Designing a nanobody against pyrimidine/purine nucleoside phosphorylase

The target is pyrimidine/purine nucleoside phosphorylase from Gallionella sp.

Target sequence: MSDKFENVSVGKIANVFFDGKCVSHSVYFADGTRKTCGVIMPNSQLNFEVGVPELMEITGGTCQVKIKGESAFKTYTAGTSFKVAENSSFDIHAGADAVNYVCSFG

Starting nanobody, numbered sequentially along the chain: QVQLQESGGGLVQAGGSLRLSCAASGSTSSINLMGWYRQAPGKQRELVAVIENGEEFYADSVKGRFTISRDNAKNTVYLQMDSLRPEDTAVYYCNAEVGRRGSLEYWGQGTQVTVSS

All structures and outcomes are computed, not measured, with each effect judged by comparing predicted interfaces.

Problem 1. Characterise the predicted effect of E52T on binding.

Solution. Unfavourable: predicted binding suffers greatly. In the binder's CDR2, Glu52 hydrogen-bonds to target Asn15, Ser26 and Tyr28. With threonine the candidate cannot be placed reliably, perhaps because the shorter side chain cannot reach these partners.

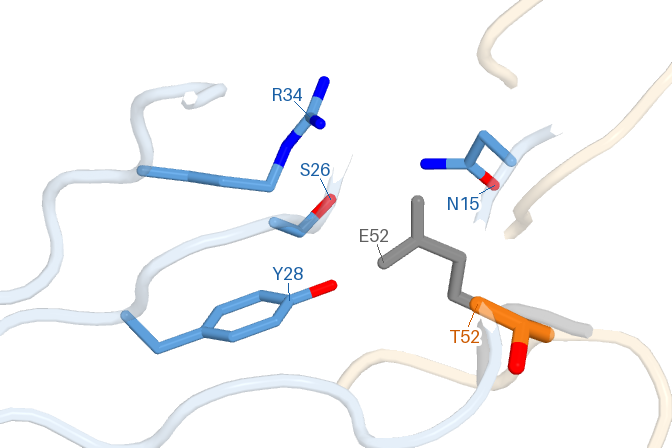
E52T overlaid on the earlier pose, with the old side chain gray, the new one orange, and target Asn15, Ser26, Tyr28 and Arg34 blue. These views use one predicted model apiece and draw its polar contacts as dashes; the text goes by what most predictions agree on, which may be fewer bonds.

Problem 2. Is the N53D candidate predicted to bind more strongly or more weakly than the working design?

Solution. Much more weakly, in the prediction. CDR2's Asn53 rests against target Ile13 and hydrogen-bonds to target Asn15. Aspartate gives no dependable pose; it is similar in size, so its charge or lack of a hydrogen-bond donor may be responsible.

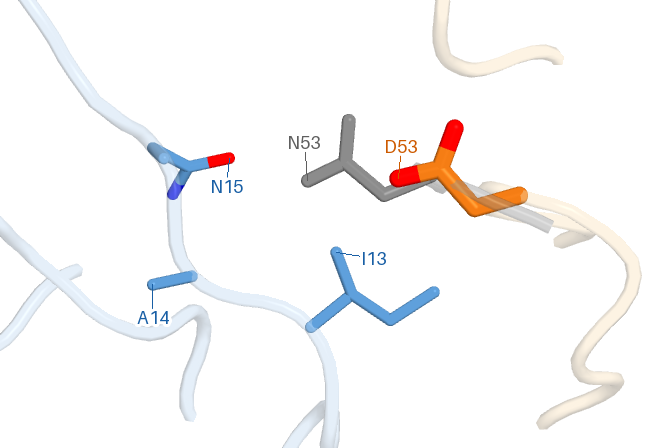
N53D beside target Ile13, Ala14 and Asn15.

Problem 3. After E105I, is the nanobody predicted to bind worse than the working design?

Solution. No, it is predicted to bind far better, and becomes the working design. In CDR3, Glu105 forms a salt bridge with target Arg34 and touches target Val52. Isoleucine gives up the bridge and lies against target Val52 and Phe105, a nonpolar patch that probably prefers an uncharged neighbour. Binder Glu52 now pairs with Arg34, while binder Arg101 gains contact with target Phe18 and a backbone hydrogen bond with target Glu49.

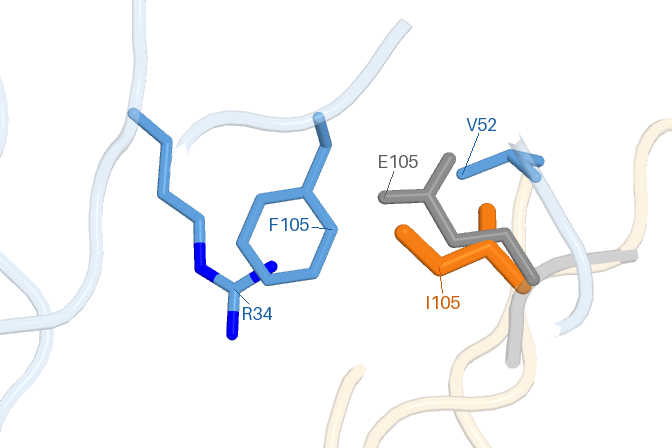
E105I beside target Arg34, Val52 and Phe105.

Problem 4. What's the verdict on V50A, N53L and R101N together?

Solution. Unfavourable, with much weaker predicted binding. Binder Ala50 still touches target Tyr28, and binder Leu53 keeps target Ile13 but loses the hydrogen bond to Asn15. Binder Asn101 holds target Glu49 but lets go of Phe18 and Asn47. The links from binder Asn32 to target Asn15 and from binder Glu52 to target Arg34 also disappear. No single substitution can be blamed.

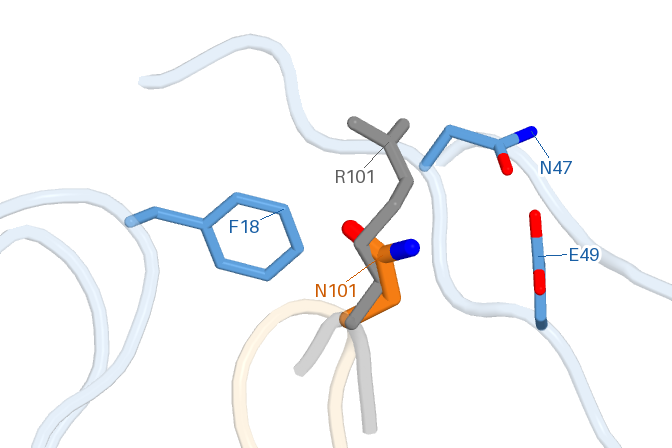
R101N beside target Phe18, Asn47 and Glu49.

Problem 5. Is the binder improved by V50L?

Solution. It appears not; predicted binding worsens sharply. CDR2's Val50 sits against target Tyr28, and leucine leaves the pose uncertain. Both are hydrophobic, which suggests there is little room for extra bulk.

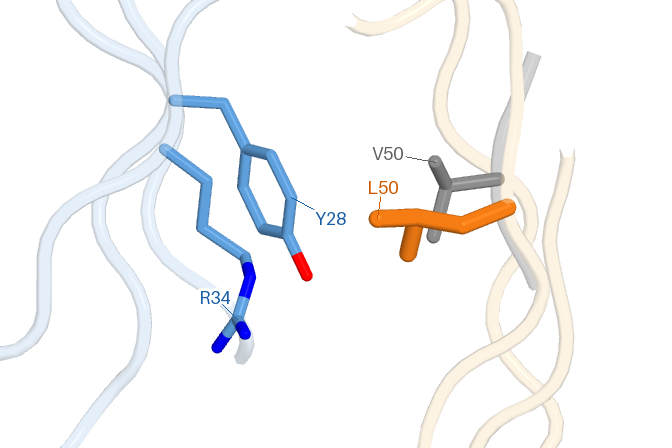
V50L beside target Tyr28 and Arg34.

Problem 6. Characterise the predicted effect of E55R.

Solution. Unfavourable: modelled binding suffers heavily. CDR2's Glu55 lies along target Gly11, Lys12 and Ile13, hydrogen-bonding to the backbone of the last two. Arginine yields no trustworthy complex, plausibly because it cannot accept hydrogen bonds from backbone amides as a carboxylate can.

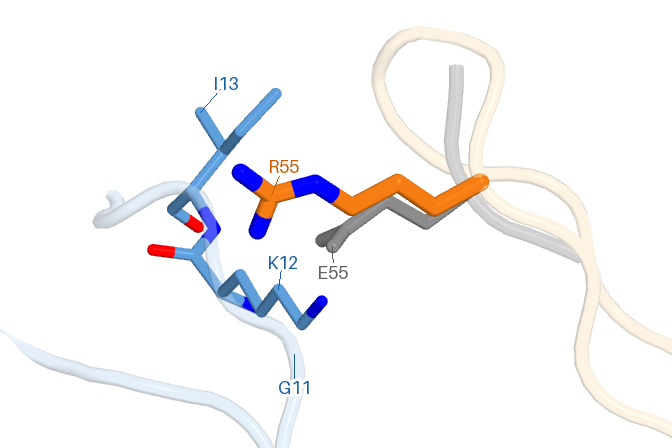
E55R overlaid on the earlier pose, with target Gly11, Lys12 and Ile13.

Problem 7. Is the E55I candidate a stronger or weaker predicted binder than the working design?

Solution. Far weaker, as computed, with no settled placement. Isoleucine's side chain cannot make glutamate's hydrogen bonds to target Lys12 and Ile13 either, so packing alone seems insufficient here.

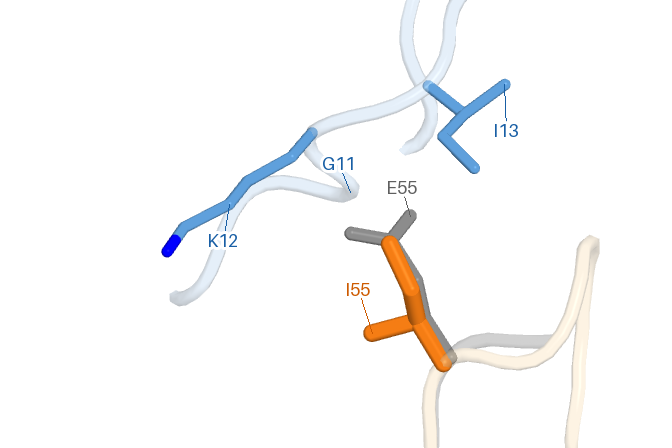
E55I beside target Gly11, Lys12 and Ile13.

Problem 8. After G102L and I105L, is the nanobody predicted to bind worse than the working design?

Solution. Yes, it is predicted to bind worse. CDR3's Gly102 only grazes target Phe17, Phe48 and Glu49, whereas leucine presses against the last two. However, binder Arg101 loses its contact with target Phe18 and its hydrogen bonds to the Asn47 and Glu49 backbones. Binder Leu105 keeps target Val52 but loses Phe105. Either substitution could be responsible.

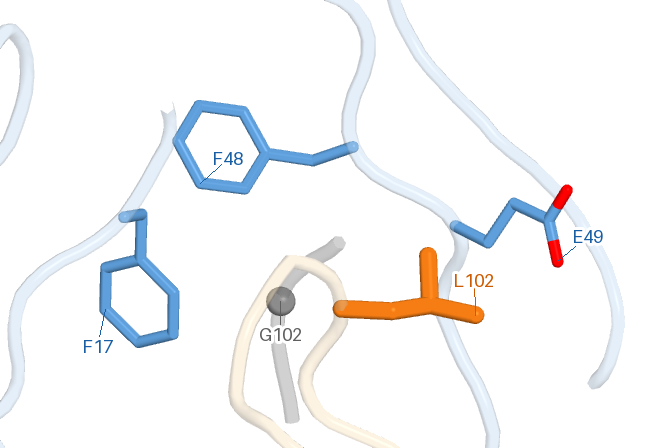
G102L beside target Phe17, Phe48 and Glu49.

Problem 9. What's the verdict on G102E?

Solution. Unfavourable, with far weaker computed binding. Glycine's light contacts give way to an unreliable pose. Glutamate may crowd the loop, and target Glu49 may repel its charge.

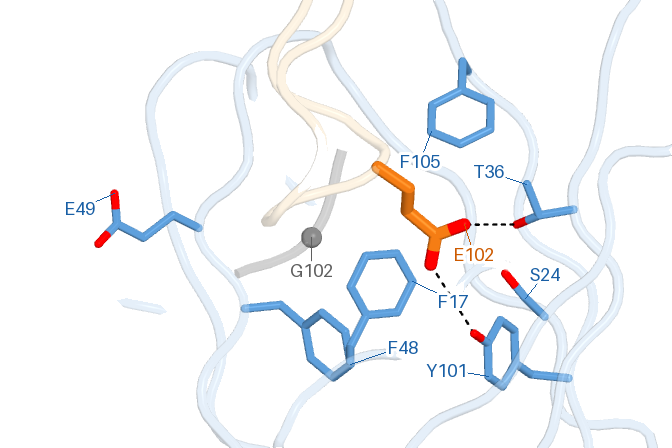
G102E among target residues including Phe17, Phe48 and Glu49.

Problem 10. Is the binder improved by E52I, S103N and I105M together?

Solution. It appears not; modelled binding is much worse. Beforehand, binder Glu52 bonds to target Asn15, Ser26, Tyr28 and Arg34, while binder Ser103 and Ile105 both touch target Phe105. Afterwards no convincing arrangement emerges. Losing Glu52 is a plausible cause, given E52T, but the effects are not separated.

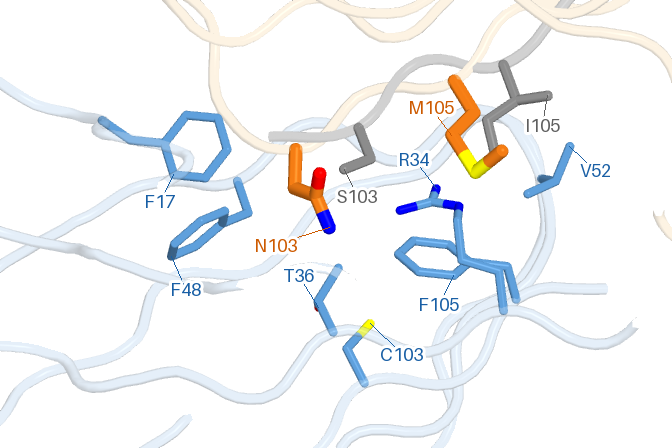
S103N and I105M among target residues including Val52, Cys103 and Phe105.

Problem 11. Characterise the predicted effect of S103Y with I105Q.

Solution. Favourable: predicted binding improves, and both substitutions enter the working design. Binder Ser103 touches only target Phe105. Tyrosine there reaches target Phe17, Thr36, Cys103 and Phe105, and hydrogen-bonds to target Ser24, Thr36 and Tyr101. A ring tipped with a hydroxyl seems suited to this partly aromatic, partly polar surface, though it is not tested alone. Binder Gln105 keeps only target Val52, and binder Glu55 loses its packing against target Ile13.

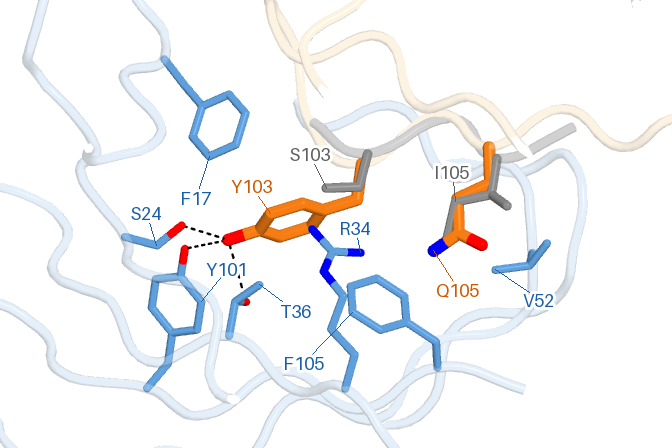
S103Y and I105Q among target residues including Phe17, Ser24, Thr36, Val52 and Tyr101.

Problem 12. Is the candidate with G102I and Y103M a stronger or weaker predicted binder than the working design?

Solution. Much weaker in the model, which cannot position it with confidence. Methionine lacks the ring and hydroxyl that binder Tyr103 offers to target Phe17, Ser24 and their neighbours, while isoleucine adds bulk in place of glycine. Both changes may contribute.

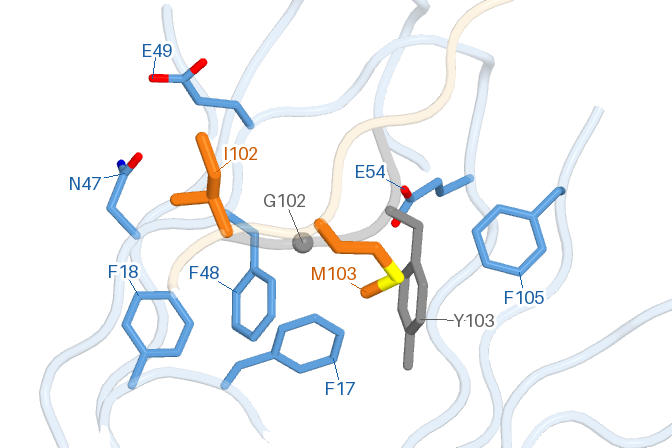
Y103M and G102I among target residues including Phe17, Phe48, Glu49 and Phe105.

Problem 13. After G102K, is the nanobody predicted to bind worse than the working design?

Solution. Yes, it is predicted to bind far worse. Like glycine, lysine only brushes the target, now at Phe17, Phe18 and Glu49. Binder Arg100 gains backbone hydrogen bonds with target Phe18 and Asp19, and binder Tyr103 also reaches Phe18. However, binder Glu55 loses target Gly11 and its bonds to the Lys12 and Ile13 backbones. Accommodating a side chain here may shift the nanobody at CDR2's expense.

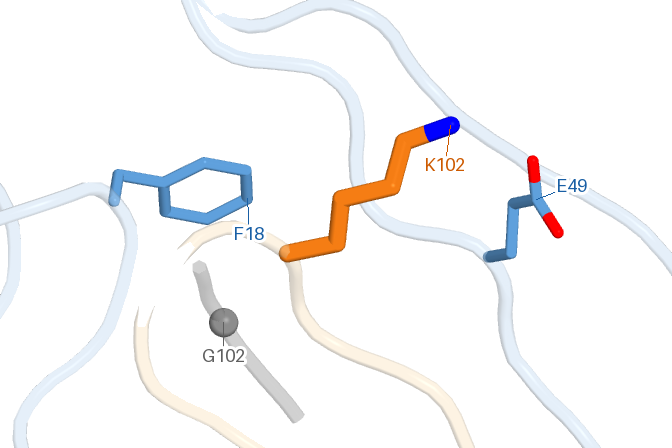
G102K with the earlier binder overlaid on the new pose, beside target Phe18 and Glu49.

Problem 14. What's the verdict on N53V, R100S and Y103F together?

Solution. Unfavourable, with much weaker expected binding and no credible pose. The candidate lacks the Asn53 amide that bonds to target Asn15, and the Tyr103 hydroxyl that probably serves target Ser24, Thr36 and Tyr101. Binder Arg100 only skims target Phe17 and Phe18, so the other two losses are likelier causes, though unproven.

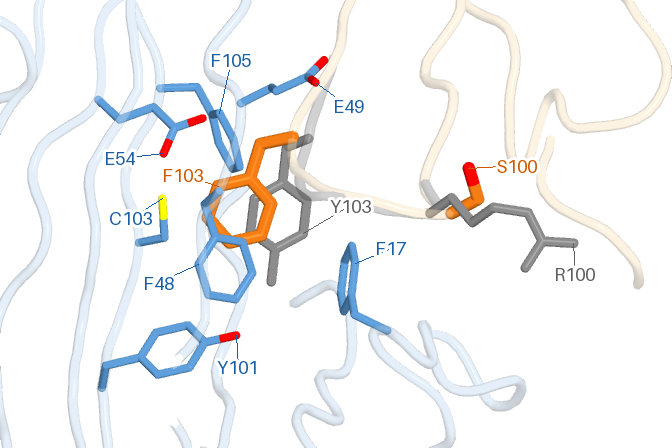
Y103F and R100S among target residues including Phe17, Tyr101, Cys103 and Phe105.

Problem 15. Is the binder improved by E56I, G99T and R100S together?

Solution. It appears so; predicted binding improves, and all three are carried forward. In CDR3, Gly99 scarcely meets target Val16 and Phe17, whereas threonine settles against Phe17. Binder position 100 stays in faint contact, position 56 has no steady contact before or after, and Arg101 loses its bond to the target's Asn47 backbone. The added packing may help, but the contacts do not establish the cause.

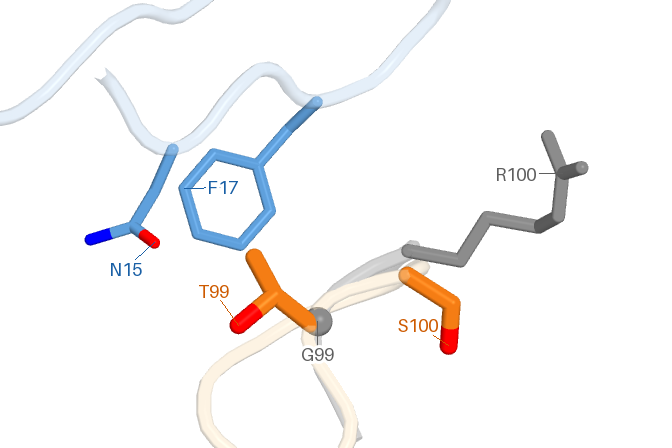
G99T and R100S beside target Asn15 and Phe17.

Problem 16. Characterise the predicted effect of R101N with Q105W.

Solution. Unfavourable: predicted binding suffers. Binder Asn101 keeps target Phe18 and the backbone bond with Glu49, but loses arginine's salt bridge and packing with that glutamate. Binder Trp105 touches target Phe105 as well as Val52. Elsewhere, binder Tyr103 trades its hydrogen bonds to target Thr36 and Tyr101 for contacts with Asn15, binder Asp60 gains target Ala30, and binder Leu33 loses target Arg34. The lost charge pair may matter, but neither substitution is isolated.

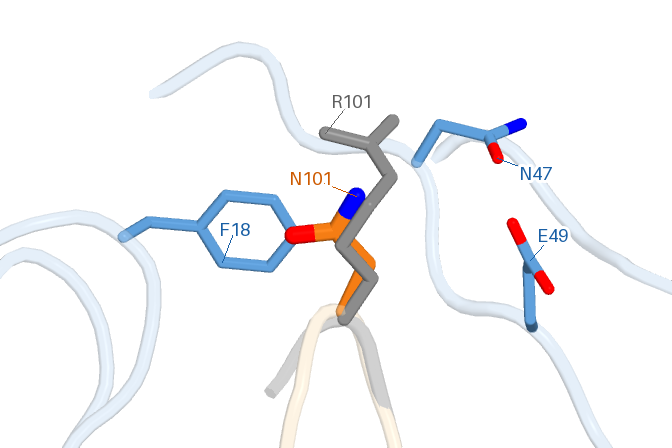
R101N beside target Phe18, Asn47 and Glu49.

The best design overall is candidate 15, carrying E56I, G99T, R100S, S103Y and E105Q. It has a confidently modelled interface and is predicted to bind far better than the starting nanobody.

Final sequence: QVQLQESGGGLVQAGGSLRLSCAASGSTSSINLMGWYRQAPGKQRELVAVIENGEIFYADSVKGRFTISRDNAKNTVYLQMDSLRPEDTAVYYCNAEVTSRGYLQYWGQGTQVTVSS

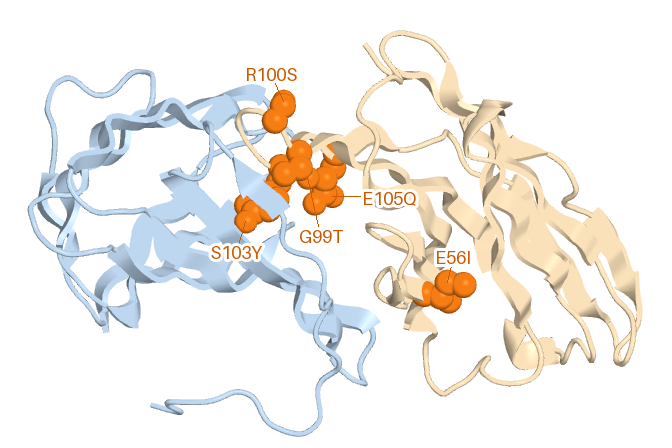
The whole final complex, with the target pale blue, the binder pale orange, and side chains that differ from the start as orange spheres.

Against this target, the predictions favour a CDR2 that keeps its hydrogen bonds: Glu52 for target Asn15, Ser26, Tyr28 and Arg34, Asn53 for target Asn15, and Glu55 for the target backbone at Lys12 and Ile13. Around these, binder Leu47, Phe57 and a compact Val50 cover target Tyr28, while binder Leu33 and Glu97 meet target Arg34.

In CDR3, they favour an uncharged residue at 105, beside target Val52. With support only from combined substitutions, they also favour Tyr103 for the mixed aromatic and polar surface, Thr99 against target Phe17, and Arg101 paired with target Glu49. They argue against enlarging binder Val50, removing CDR2's hydrogen-bonding groups, or replacing binder Gly102, where every candidate with a side chain is predicted to bind worse.